# Design review: an antibody Fv against bacterial ribosome-binding factor A

Target, ribosome-binding factor A (residues written without a prefix): MDHNKPYDRIERVNNQILDILGDILIRHIDLRHLGFVTFTKIDVSRDLRLARVYYSVLNQKFSKDQLNIEINKCRKPFKKYLAPELTMKHTPDLRFYFDDTYEYTEYVSDLINKLDKSDN

Starting Fv (heavy chain H: and light chain L:, each numbered sequentially): VH: QVQLVQSGAEVKKPGASVKVSCKASGYTFTDYGMNWVRQATGQGLEWMGWMEIEYDLPGYAQKFQGRVTMTRNTSISTAYMELSSLRSEDTAVYYCARLVKIKDPEYIYYMDVWGQGTTVTVSS VL: QSVLTQPPSVSAAPGQKVTISCSGSSSKLRKNDFYWYQQLPGTAPKLLIYSNNKRPSGIPDRFSGSKSGTSATLGITGLQTGDEADYYCGTLFYVGIIITVFGGGTKLTVL

Structure prediction before any mutation:
């Protein structure tokens, strides 16, 4: 397969940023006062200047609009921890969006089932 | 000095509910999380869920979703785990275990102090 | 079969060294930290090792931990009869909540 096609690169960058932001959430930035936050999808722009970060919240403490305000206050701290983990020259700016279509409990269930096979 | 003391053994019939308490002492209760772990006779450890005490946020293992409720009363430093619709397979020792979160220099997490365990027997 | 696989049992003589393995089933465990718990007969588990290789206060240095890839190893030197116990490895996942997974446990017998 041609790994250097533009949309293949975009998907690799999306997956890389998603993985790194997930790690930042566990290791550097604690958002539990908002509920249990997870990042669900990354959609980086074609020029790699902006990453749209979609998130879901289990046991949320605030409305969707309030969550968007509070999480987006953290754009700079997330970018700070993201920058040294990327191989790209420039780190994209981040904007956070609530993921209305995400089935959080189903995702967690699927992950546990793949990891824990002793119940079978 | 840090202690978790659990309620006494319970004998229940299938279909009933059980509520296990875990009283904490020797530390600031709201600064730590609380896990619940069970162990059937001759079996391994099975994580049931945890609770972020400060923000009153429970998170449950999928296997127990819909049957388990984890709560706390911060005024008496006590965590609770309630399991409903009991079956014989729920016969086990139930443990509470404190979840530590420290930053050094990143956040790290581990269970350090465990309660003595509460035996729940489900039989007709 | 399980996320973390341990041998069901190991044995060694007093004074000897023993290792207990903990094998992860998925490459998703590559960045995970591993933990070890000792459970003496009839007692609650006790933390031996956290963050792969760190000992909490009060755990003697003859207990050691290491990690390679998705696998972890507990080492016990100067084996004593009081070390007879079940040993569990564990790891944590963050998916919004913090999920704990345990290995199946290893019974250590000191002969």
């Amino acid at each position: 397969m041609d790994h250097n096609k533009p949309y293949d690169r975009i998907e690799r960058v999306n997956n890389q940023i998603l993985d790194i932001l997930g790690d930042i959430l566990i290791r550097h930035i604690d958002l539990r006062h908002l509920g249990f936050v997870t990042f669900t999808k990354i959609d980086v722009s074609r020029d790699l200047r902006l990453a749209r970060v979609y998130y879901s919240v289990l046991n949320q403490k605030f409305s969707k609009d309030q969550l968007n305000i509070e999480i987006n206050k953290c754009r700079k701290p997330f970018k700070k921890y993201l920058a040294p983990e990327l191989t790209m020259k420039h780190t994209p700016d981040l904007r956070f969006y609530f993921d209305d279509t995400y089935e959080y409990t189903e995702y967690v269930s699927d992950l546990i089932n793949k990891l824990d096979k002793s119940d079978n | 000095q840090v202690q978790l003391v659990q309620s006494g053994a319970e004998v229940k019939k299938p279909g009933a509910s059980v509520k296990v308490s875990c009283k904490a002492s020797g530390y600031t209760f709201t600064d730590y999380g609380m896990n619940w772990v069970r162990q059937a006779t001759g079996q391994g450890l099975e994580w049931m869920g945890w609770m972020e005490i400060e923000y009153d946020l429970p998170g449950y293992a999928q296997k127990f979703q819909g049957r388990v409720t984890m709560t706390r009363n911060t005024s008496i430093s006590t965590a609770y785990m309630e399991l409903s619709s009991l079956r014989s397979e729920d016969t086990a020792v139930y443990y509470c275990a404190r979840l530590v979160k420290i930053k050094d220099p990143e956040y790290i997490y581990y269970m350090d102090v465990w309660g003595q365990g509460t035996t729940v027997t489900v039989s007709s | 079969q399980s996320v973390l696989t341990q041998p069901p049992s190991v044995s060694a003589a007093p004074g000897q060294k023993v290792t207990i393995s903990c094998s992860g089933s998925s490459s998703k465990l590559r960045k995970n930290d591993f933990y070890w718990y000792q459970q003496l007969p009839g007692t609650a588990p006790k933390l031996l090792i956290y963050s792969n290789n760190k000992r909490p206060s009060g755990i003697p240095d003859r207990f050691s931990g290491s990690k390679s890839g998705t696998s972890a190893t507990l080492g016990i030197t100067g084996l004593q009869t009081g070390d007879e116990a079940d040993y569990y490895c564990g790891t944590l996942f963050y998916v919004g909540i913090i999920i704990t997974v345990f290995g199946g446990g290893t019974k250590l017998t000191v002969l």

None of these binders has been made or assayed, so all structures and effects on binding are computed predictions.

## Round 1: H:L57W and L:Y94V

The starting Fv is the first template, the best design so far on which swaps are made. H:L57 in CDR-H2 rests against R32, G35, F36, N59 and K61. L:Y94 in CDR-L3 contacts L25 and I26 and hydrogen-bonds to the V37 backbone.

The binder with H:L57W and L:Y94V is predicted to be a far weaker hit than the template. No reliable bound structure emerges. Tryptophan may crowd the leucine's site, and valine lacks the tyrosine's reach and hydroxyl, but the two effects cannot be separated.

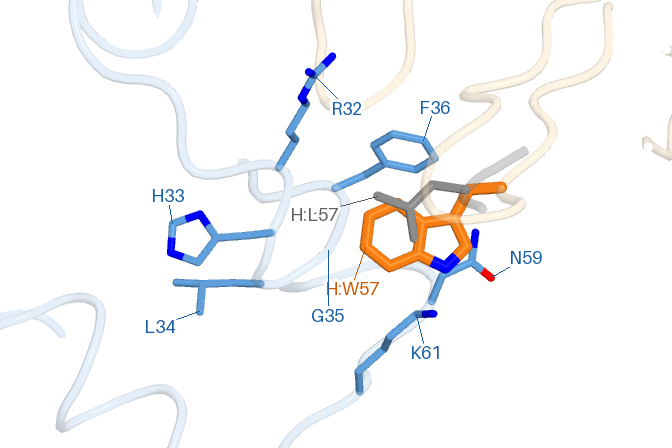
H:L57W near R32, G35, F36, N59 and K61, with the old side chain in gray, the new one in orange and target residues in blue. Dashes in these pictures mark polar contacts in a single prediction; the text follows the consensus of the predictions, so the two can differ.

## Round 2: H:P58S and H:Y107H

The backbone of H:P58 in CDR-H2 hydrogen-bonds to N59. H:Y107 in CDR-H3 lies along R27, H28, I29 and D30 and shares a main-chain hydrogen bond with R27.

The predicted change in binding for H:P58S with H:Y107H is a decrease. The Fv cannot be placed with confidence, so its new contacts are unknown. Histidine may cover less of the target, serine may loosen CDR-H2, or both.

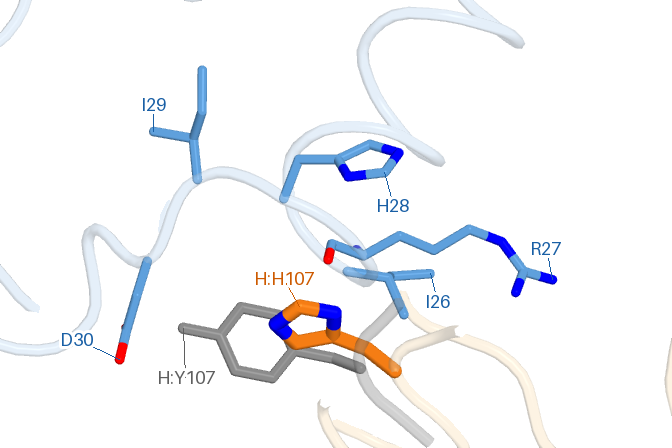
H:Y107H beside the target stretch from I26 to D30.

## Round 3: H:Y107P

This swap puts proline in place of the same tyrosine, which spans R27 to D30 at the end of a target helix.

The predicted effect of H:Y107P on affinity is strongly detrimental. There is no dependable complex to inspect. Proline has neither an aromatic ring nor a backbone NH, and it restricts loop shape, so it could disturb both the packing and the main-chain bond to R27.

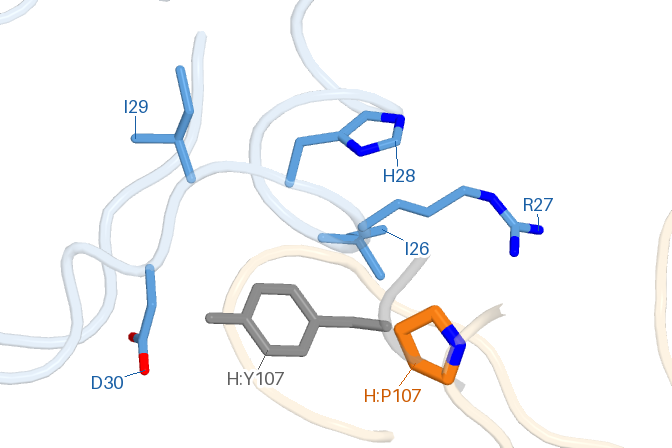
H:Y107P with target residues I26, R27, H28, I29 and D30.

## Round 4: H:Y107Q

H:Y107, with its contacts from R27 to D30, now becomes glutamine, a flexible polar residue with an ordinary backbone.

As a result of H:Y107Q, predicted affinity decreases. The bound arrangement is again uncertain. Since glutamine can still make main-chain hydrogen bonds, the loss suggests that the tyrosine side chain itself matters.

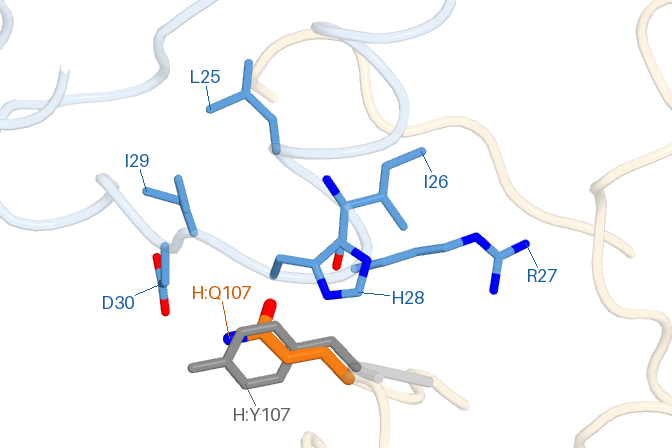
H:Y107Q alongside target residues L25 through D30.

## Round 5: H:Y55N and L:G96W

H:Y55 in CDR-H2 leans on R32 and H33, and its backbone hydrogen-bonds to K61. L:G96 in CDR-L3 only grazes F36, V37, T38 and Y104.

Judged against the template, H:Y55N with L:G96W confers diminished predicted binding. No trustworthy placement results. Losing the ring at H:55 may cost packing, while tryptophan may not fit where glycine approaches the target strand. Either could be responsible, and the starting Fv remains the template.

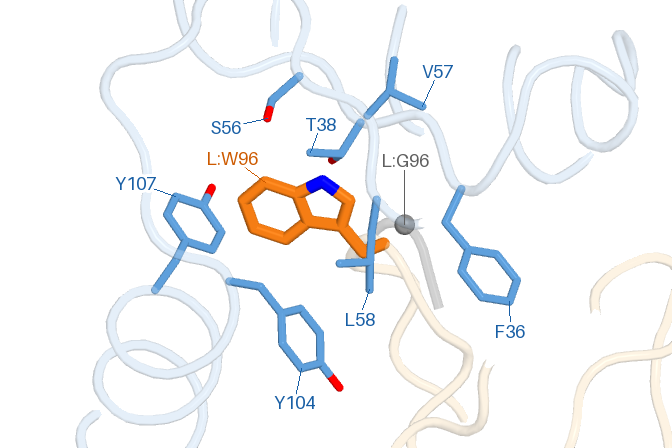
L:G96W near target residues F36, T38, L58, Y104 and Y107.

## Round 6: H:L99E

H:L99, at the base of CDR-H3, has no consistent contact with the target. The swap gives this position a negative charge.

The binder with H:L99E is predicted to be a stronger hit, and it becomes the template. H:E99 forms a salt bridge with R32, and the Fv shifts on the target. L:K31 gains packing against R27, L:L92 against I26 and L:Y94 against G22. Meanwhile H:E52 leaves F36, and H:Y55 and H:L57 leave R32. Pairing an unused position with the arginine is the likely source of the gain, though the shift may contribute.

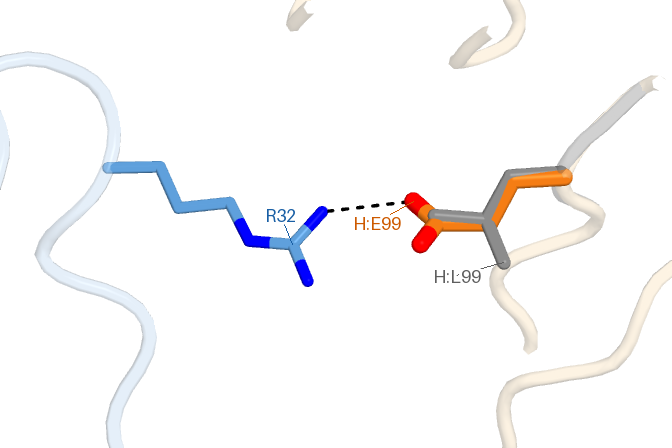
H:L99E and target R32, with the previous binder superimposed on the new pose.

## Round 7: H:E106A and L:Y94Q

H:E106 in CDR-H3 contacts R27 and H28 and forms a salt bridge with R27. In the current template, L:Y94 sits against G22 and L25 and hydrogen-bonds to the F39 backbone.

For H:E106A with L:Y94Q, the computed change in binding is a decrease. H:A106 keeps only the packing against R27, and L:Q94 touches I26 in place of the tyrosine's partners. L:L92 also loses I26, and L:I98 loses L25. Thinner coverage of the helix probably explains the drop, but neither swap is tested alone.

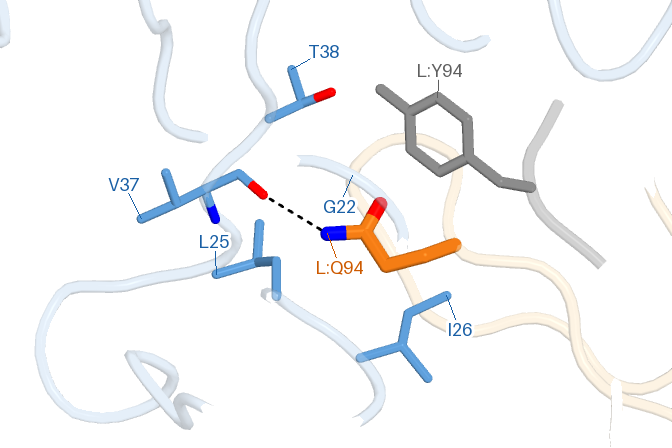
L:Y94Q near G22, L25, I26, V37 and T38, with the previous binder overlaid on the new pose.

## Round 8: L:L92D

L:L92 in CDR-L3 makes a hydrophobic contact with I26. Aspartate is branched like leucine, but shorter in reach and charged.

The expected effect of L:L92D on affinity is detrimental. L:D92 finds no stable partner, and packing is lost between L:K31 and R27 and between L:I98 and L25. New light-chain contacts with V37, L111 and L115 do not make up for this. A carboxylate is costly to remove from water, so it likely suits the nonpolar surface around I26 poorly.

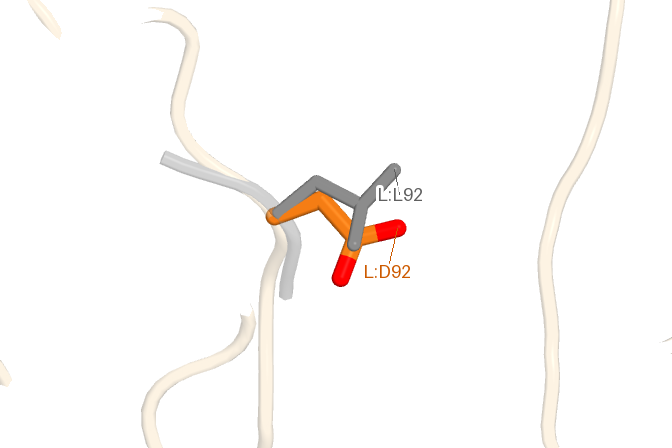
L:L92D, with the previous binder overlaid on the new pose and no target residue near enough to draw.

## Round 9: H:E106T

Neutral threonine replaces H:E106, the glutamate that lies against R27 and H28 and pairs with the charge of R27.

With H:E106T, predicted affinity holds at about the same level, and the template is kept. H:T106 loses the salt bridge but still touches both residues, while H:L57 gains contact with N59. The charge pair therefore seems dispensable, perhaps because packing is what this position mainly supplies.

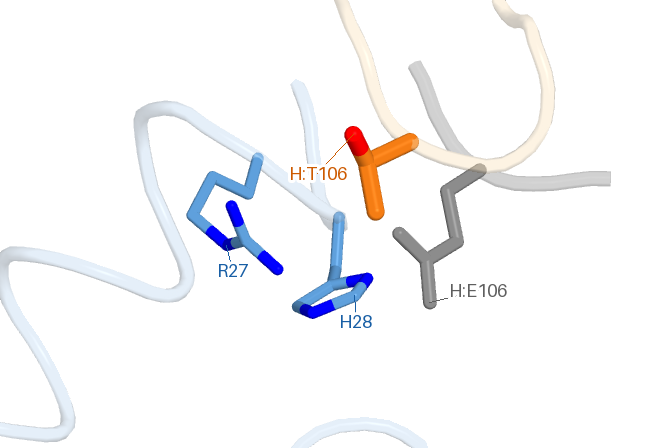
H:E106T next to target residues R27 and H28.

## Round 10: H:Y107P

The proline swap recurs, this time in a template carrying H:L99E. H:Y107 still covers R27 to D30 and bonds to the R27 main chain.

Relative to the template, H:Y107P confers diminished binding in the model. H:P107 touches R27 and H28, but loses I29, D30 and the main-chain bond. Its neighbor H:E106 gives up both packing and salt bridge with R27 and hydrogen-bonds to H28 instead. This supports the idea that proline reduces coverage and unsettles the adjoining loop.

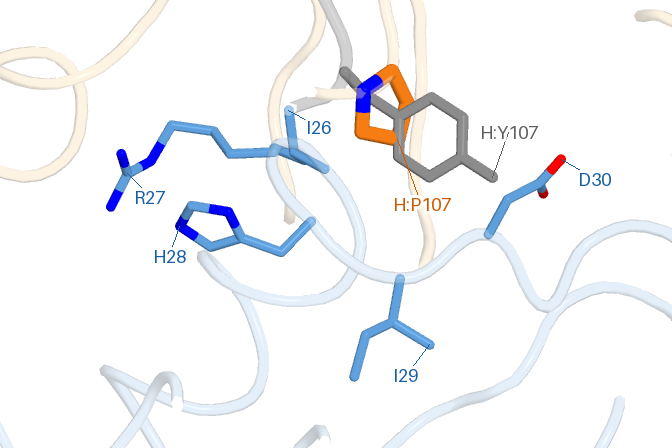
H:Y107P beside target residues I26 through D30.

## Round 11: H:L57T and L:I97L

H:L57 now contacts G35 and K61, and L:I97 in CDR-L3 rests on F36. One swap introduces a small polar side chain, and the other moves a hydrophobic branch point.

The binder with H:L57T and L:I97L is a stronger predicted hit, and both swaps enter the template. H:T57 hydrogen-bonds to the R32 backbone and stays against K61, while L:L97 retains F36. The H:P58 backbone bond to N59 disappears, and H:E52 comes close to the similarly charged D30. The threonine's new bond is a plausible cause of the gain, but leucine may also fit F36 better, so the credit belongs to the pair.

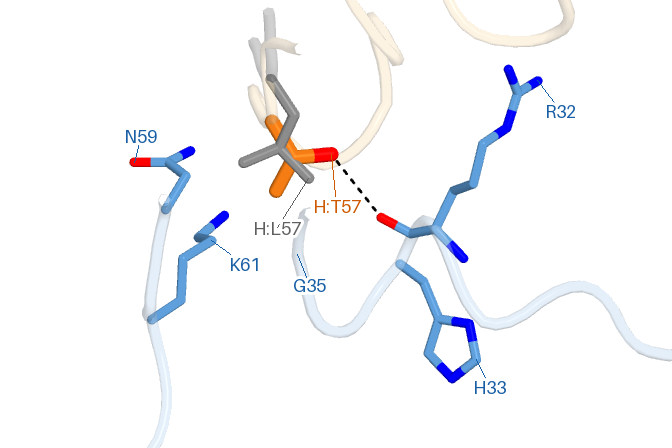
H:L57T among target residues R32, H33, G35, N59 and K61.

## Round 12: H:K103S

H:K103 in CDR-H3 only brushes H28 and Y81. Serine shortens the side chain and removes its charge.

The predicted change in binding for H:K103S is essentially none, and the swap is not carried forward. H:S103 has no lasting target contact. Elsewhere, H:W47 meets F36, H:Q62 meets S109 and H:Q65 bonds to N59, while H:E52 loses its salt bridge to R32. The lysine probably contributes little, and the other changes may offset one another.

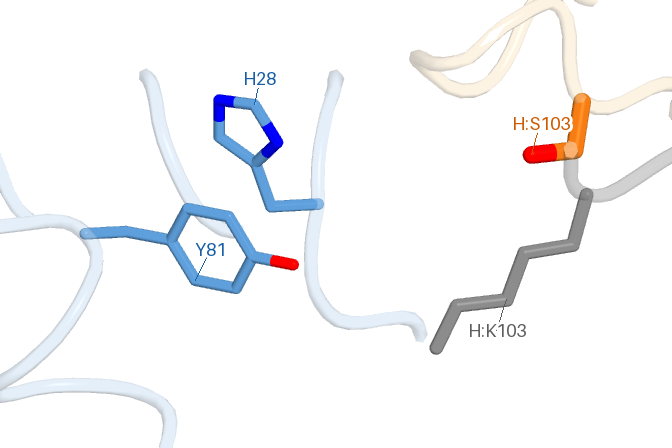
H:K103S with target residues H28 and Y81.

## Round 13: H:K103M and L:I98F

H:K103, at the fringe of H28 and Y81, becomes methionine. L:I98 in CDR-L3, which nestles against L25 and I26, becomes phenylalanine.

The computed effect of the two swaps on affinity is severely detrimental. No convincing complex is obtained. Because H:103 tolerates serine, suspicion falls on the phenylalanine, which may be too bulky against the helix. A penalty from methionine cannot be excluded.

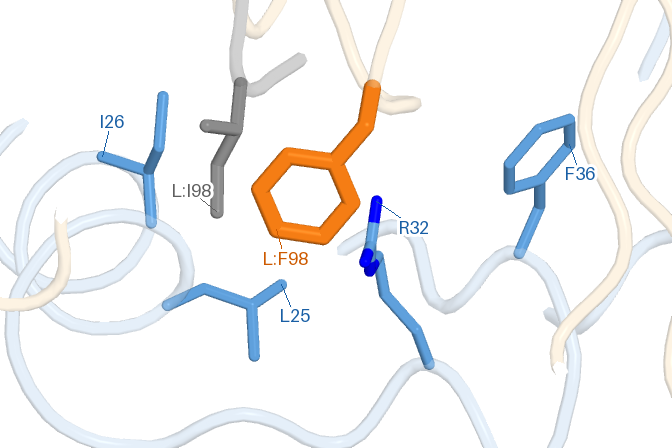
L:I98F near target residues L25, I26, R32 and F36.

## Round 14: H:Y107G

Glycine removes the entire side chain of H:Y107, the residue that lines R27 to D30 and pairs with the R27 backbone.

As a result of H:Y107G, modelled affinity decreases. H:G107 makes only a main-chain bond, now with H28. H:E106 stops packing against R27 and H:E52 loses its R32 salt bridge, although contacts appear elsewhere with D30, F62 and S109. As with the other replacements here, the missing tyrosine ring is a likely cause.

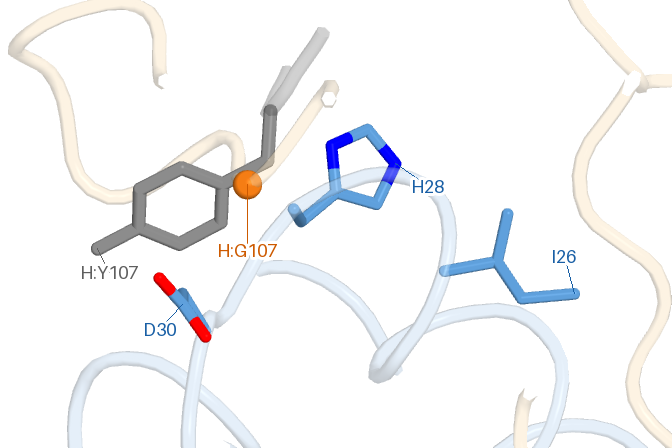
H:Y107G near I26, H28 and D30, with the previous binder superimposed on the new pose.

## Round 15: H:K101Y

H:K101 in CDR-H3 lies against D30 and forms a salt bridge with it. Tyrosine is uncharged, broader and more rigid.

Judged against the template, H:K101Y is predicted to confer greatly diminished binding. H:Y101 still touches D30, but a hydrogen bond replaces the salt bridge. H:E52 moves away from D30 and loses its packing and salt bridge with R32. The lysine's charge may be needed to balance D30 and the binder's nearby acidic residues, and the ring may also disrupt their arrangement.

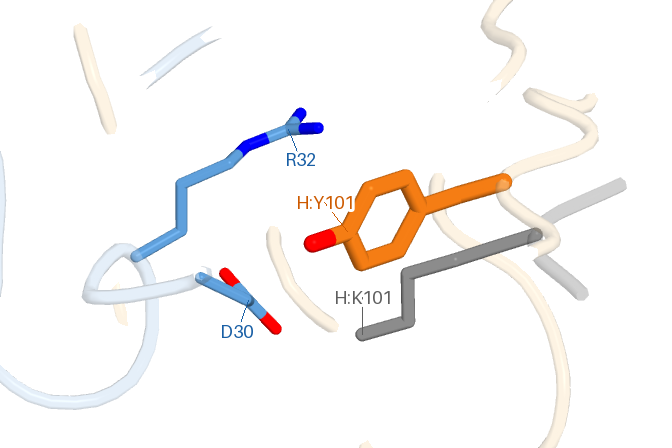
H:K101Y beside target residues D30 and R32.

## Round 16: H:E99N and H:Y109V

Both swaps alter CDR-H3 partners of R32: H:E99 pairs with its charge, and H:Y109 presses against it.

The binder with H:E99N and H:Y109V is expected to be a weaker hit than the template. It adopts a different pose, in which H:N99 has no regular partner and H:V109 merely skims D65. Releasing R32 at two points probably removes an anchor, though the share of each swap is unknown.

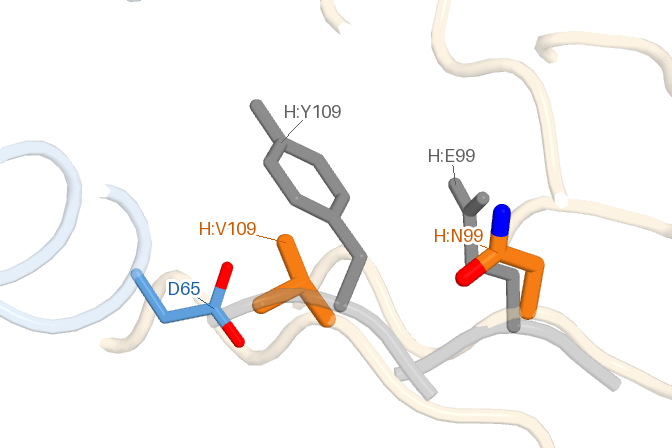
H:Y109V and H:E99N with target D65, the previous binder overlaid on the new pose.

## Round 17: H:P58E

In the current template, H:P58 makes only glancing contact with F36 and N59. Glutamate offers a longer, acidic side chain.

The predicted change in binding for H:P58E is an increase, and the swap is kept. H:E58 forms a salt bridge with K61, and framework residue H:Q65 hydrogen-bonds to N59, while H:T57 lets go of K61. The gain likely comes from charge pairing, which the serine of round 2 could not provide.

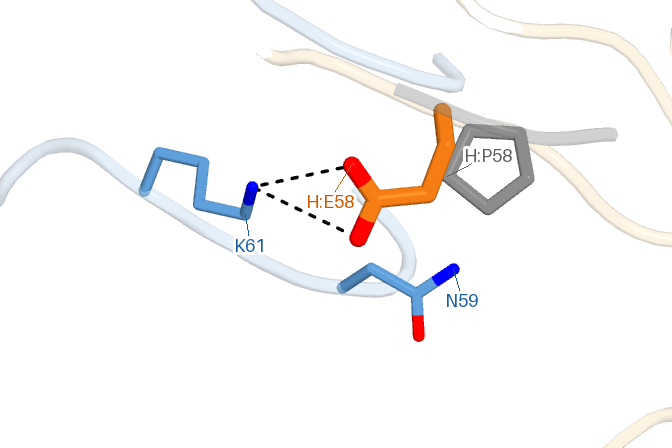
H:P58E next to target residues N59 and K61.

## The final design and what the target wants

The best design is that of round 17, carrying H:L57T, H:P58E, H:L99E and L:I97L. It is predicted to bind far better than the starting Fv, with moderate confidence in the modelled interface.

Final Fv: VH: QVQLVQSGAEVKKPGASVKVSCKASGYTFTDYGMNWVRQATGQGLEWMGWMEIEYDTEGYAQKFQGRVTMTRNTSISTAYMELSSLRSEDTAVYYCAREVKIKDPEYIYYMDVWGQGTTVTVSS VL: QSVLTQPPSVSAAPGQKVTISCSGSSSKLRKNDFYWYQQLPGTAPKLLIYSNNKRPSGIPDRFSGSKSGTSATLGITGLQTGDEADYYCGTLFYVGLIITVFGGGTKLTVL

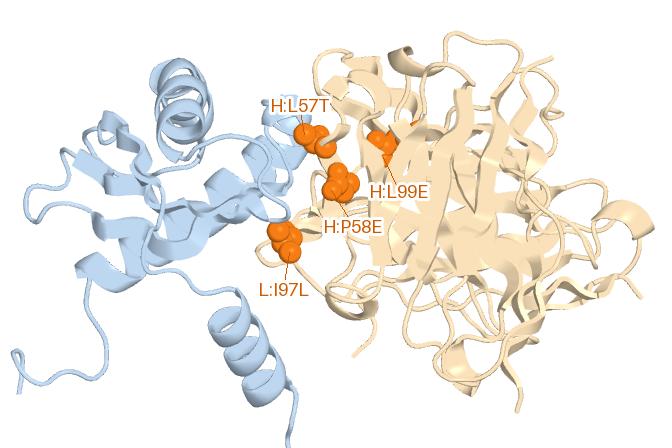
The whole final complex, with the target in pale blue, the binder in pale orange and side chains that differ from the start as orange spheres.

The predictions favor complementary charges at three sites: glutamate at H:99 for R32, lysine at H:101 for D30 and glutamate at H:58 for K61. Both glutamates occupy positions that had little or no contact just before the swap. Salt bridges are not equally valuable, however, since H:106 accepts a threonine that keeps the packing against R27 and H28. The peripheral H:103 likewise accepts serine.

They also favor tyrosine at H:107, covering R27 to D30 and bonded to the R27 backbone. Along the helix face formed by G22, L25 and I26, the preferred set is leucine at L:92, tyrosine at L:94 and isoleucine at L:98, although only L:92 is tested alone. Threonine at H:57, bonded to the R32 backbone, and leucine at L:97, against F36, T38 and L58, are supported as a pair.

The predictions argue against replacing H:Y107 with proline, glutamine or glycine, putting aspartate against I26, trading H:K101 for tyrosine, or stripping R32 of its CDR-H3 partners. Large aromatic residues at H:57, L:96 and L:98 also accompany weaker predicted binding, though each comes with a second swap that may share the blame.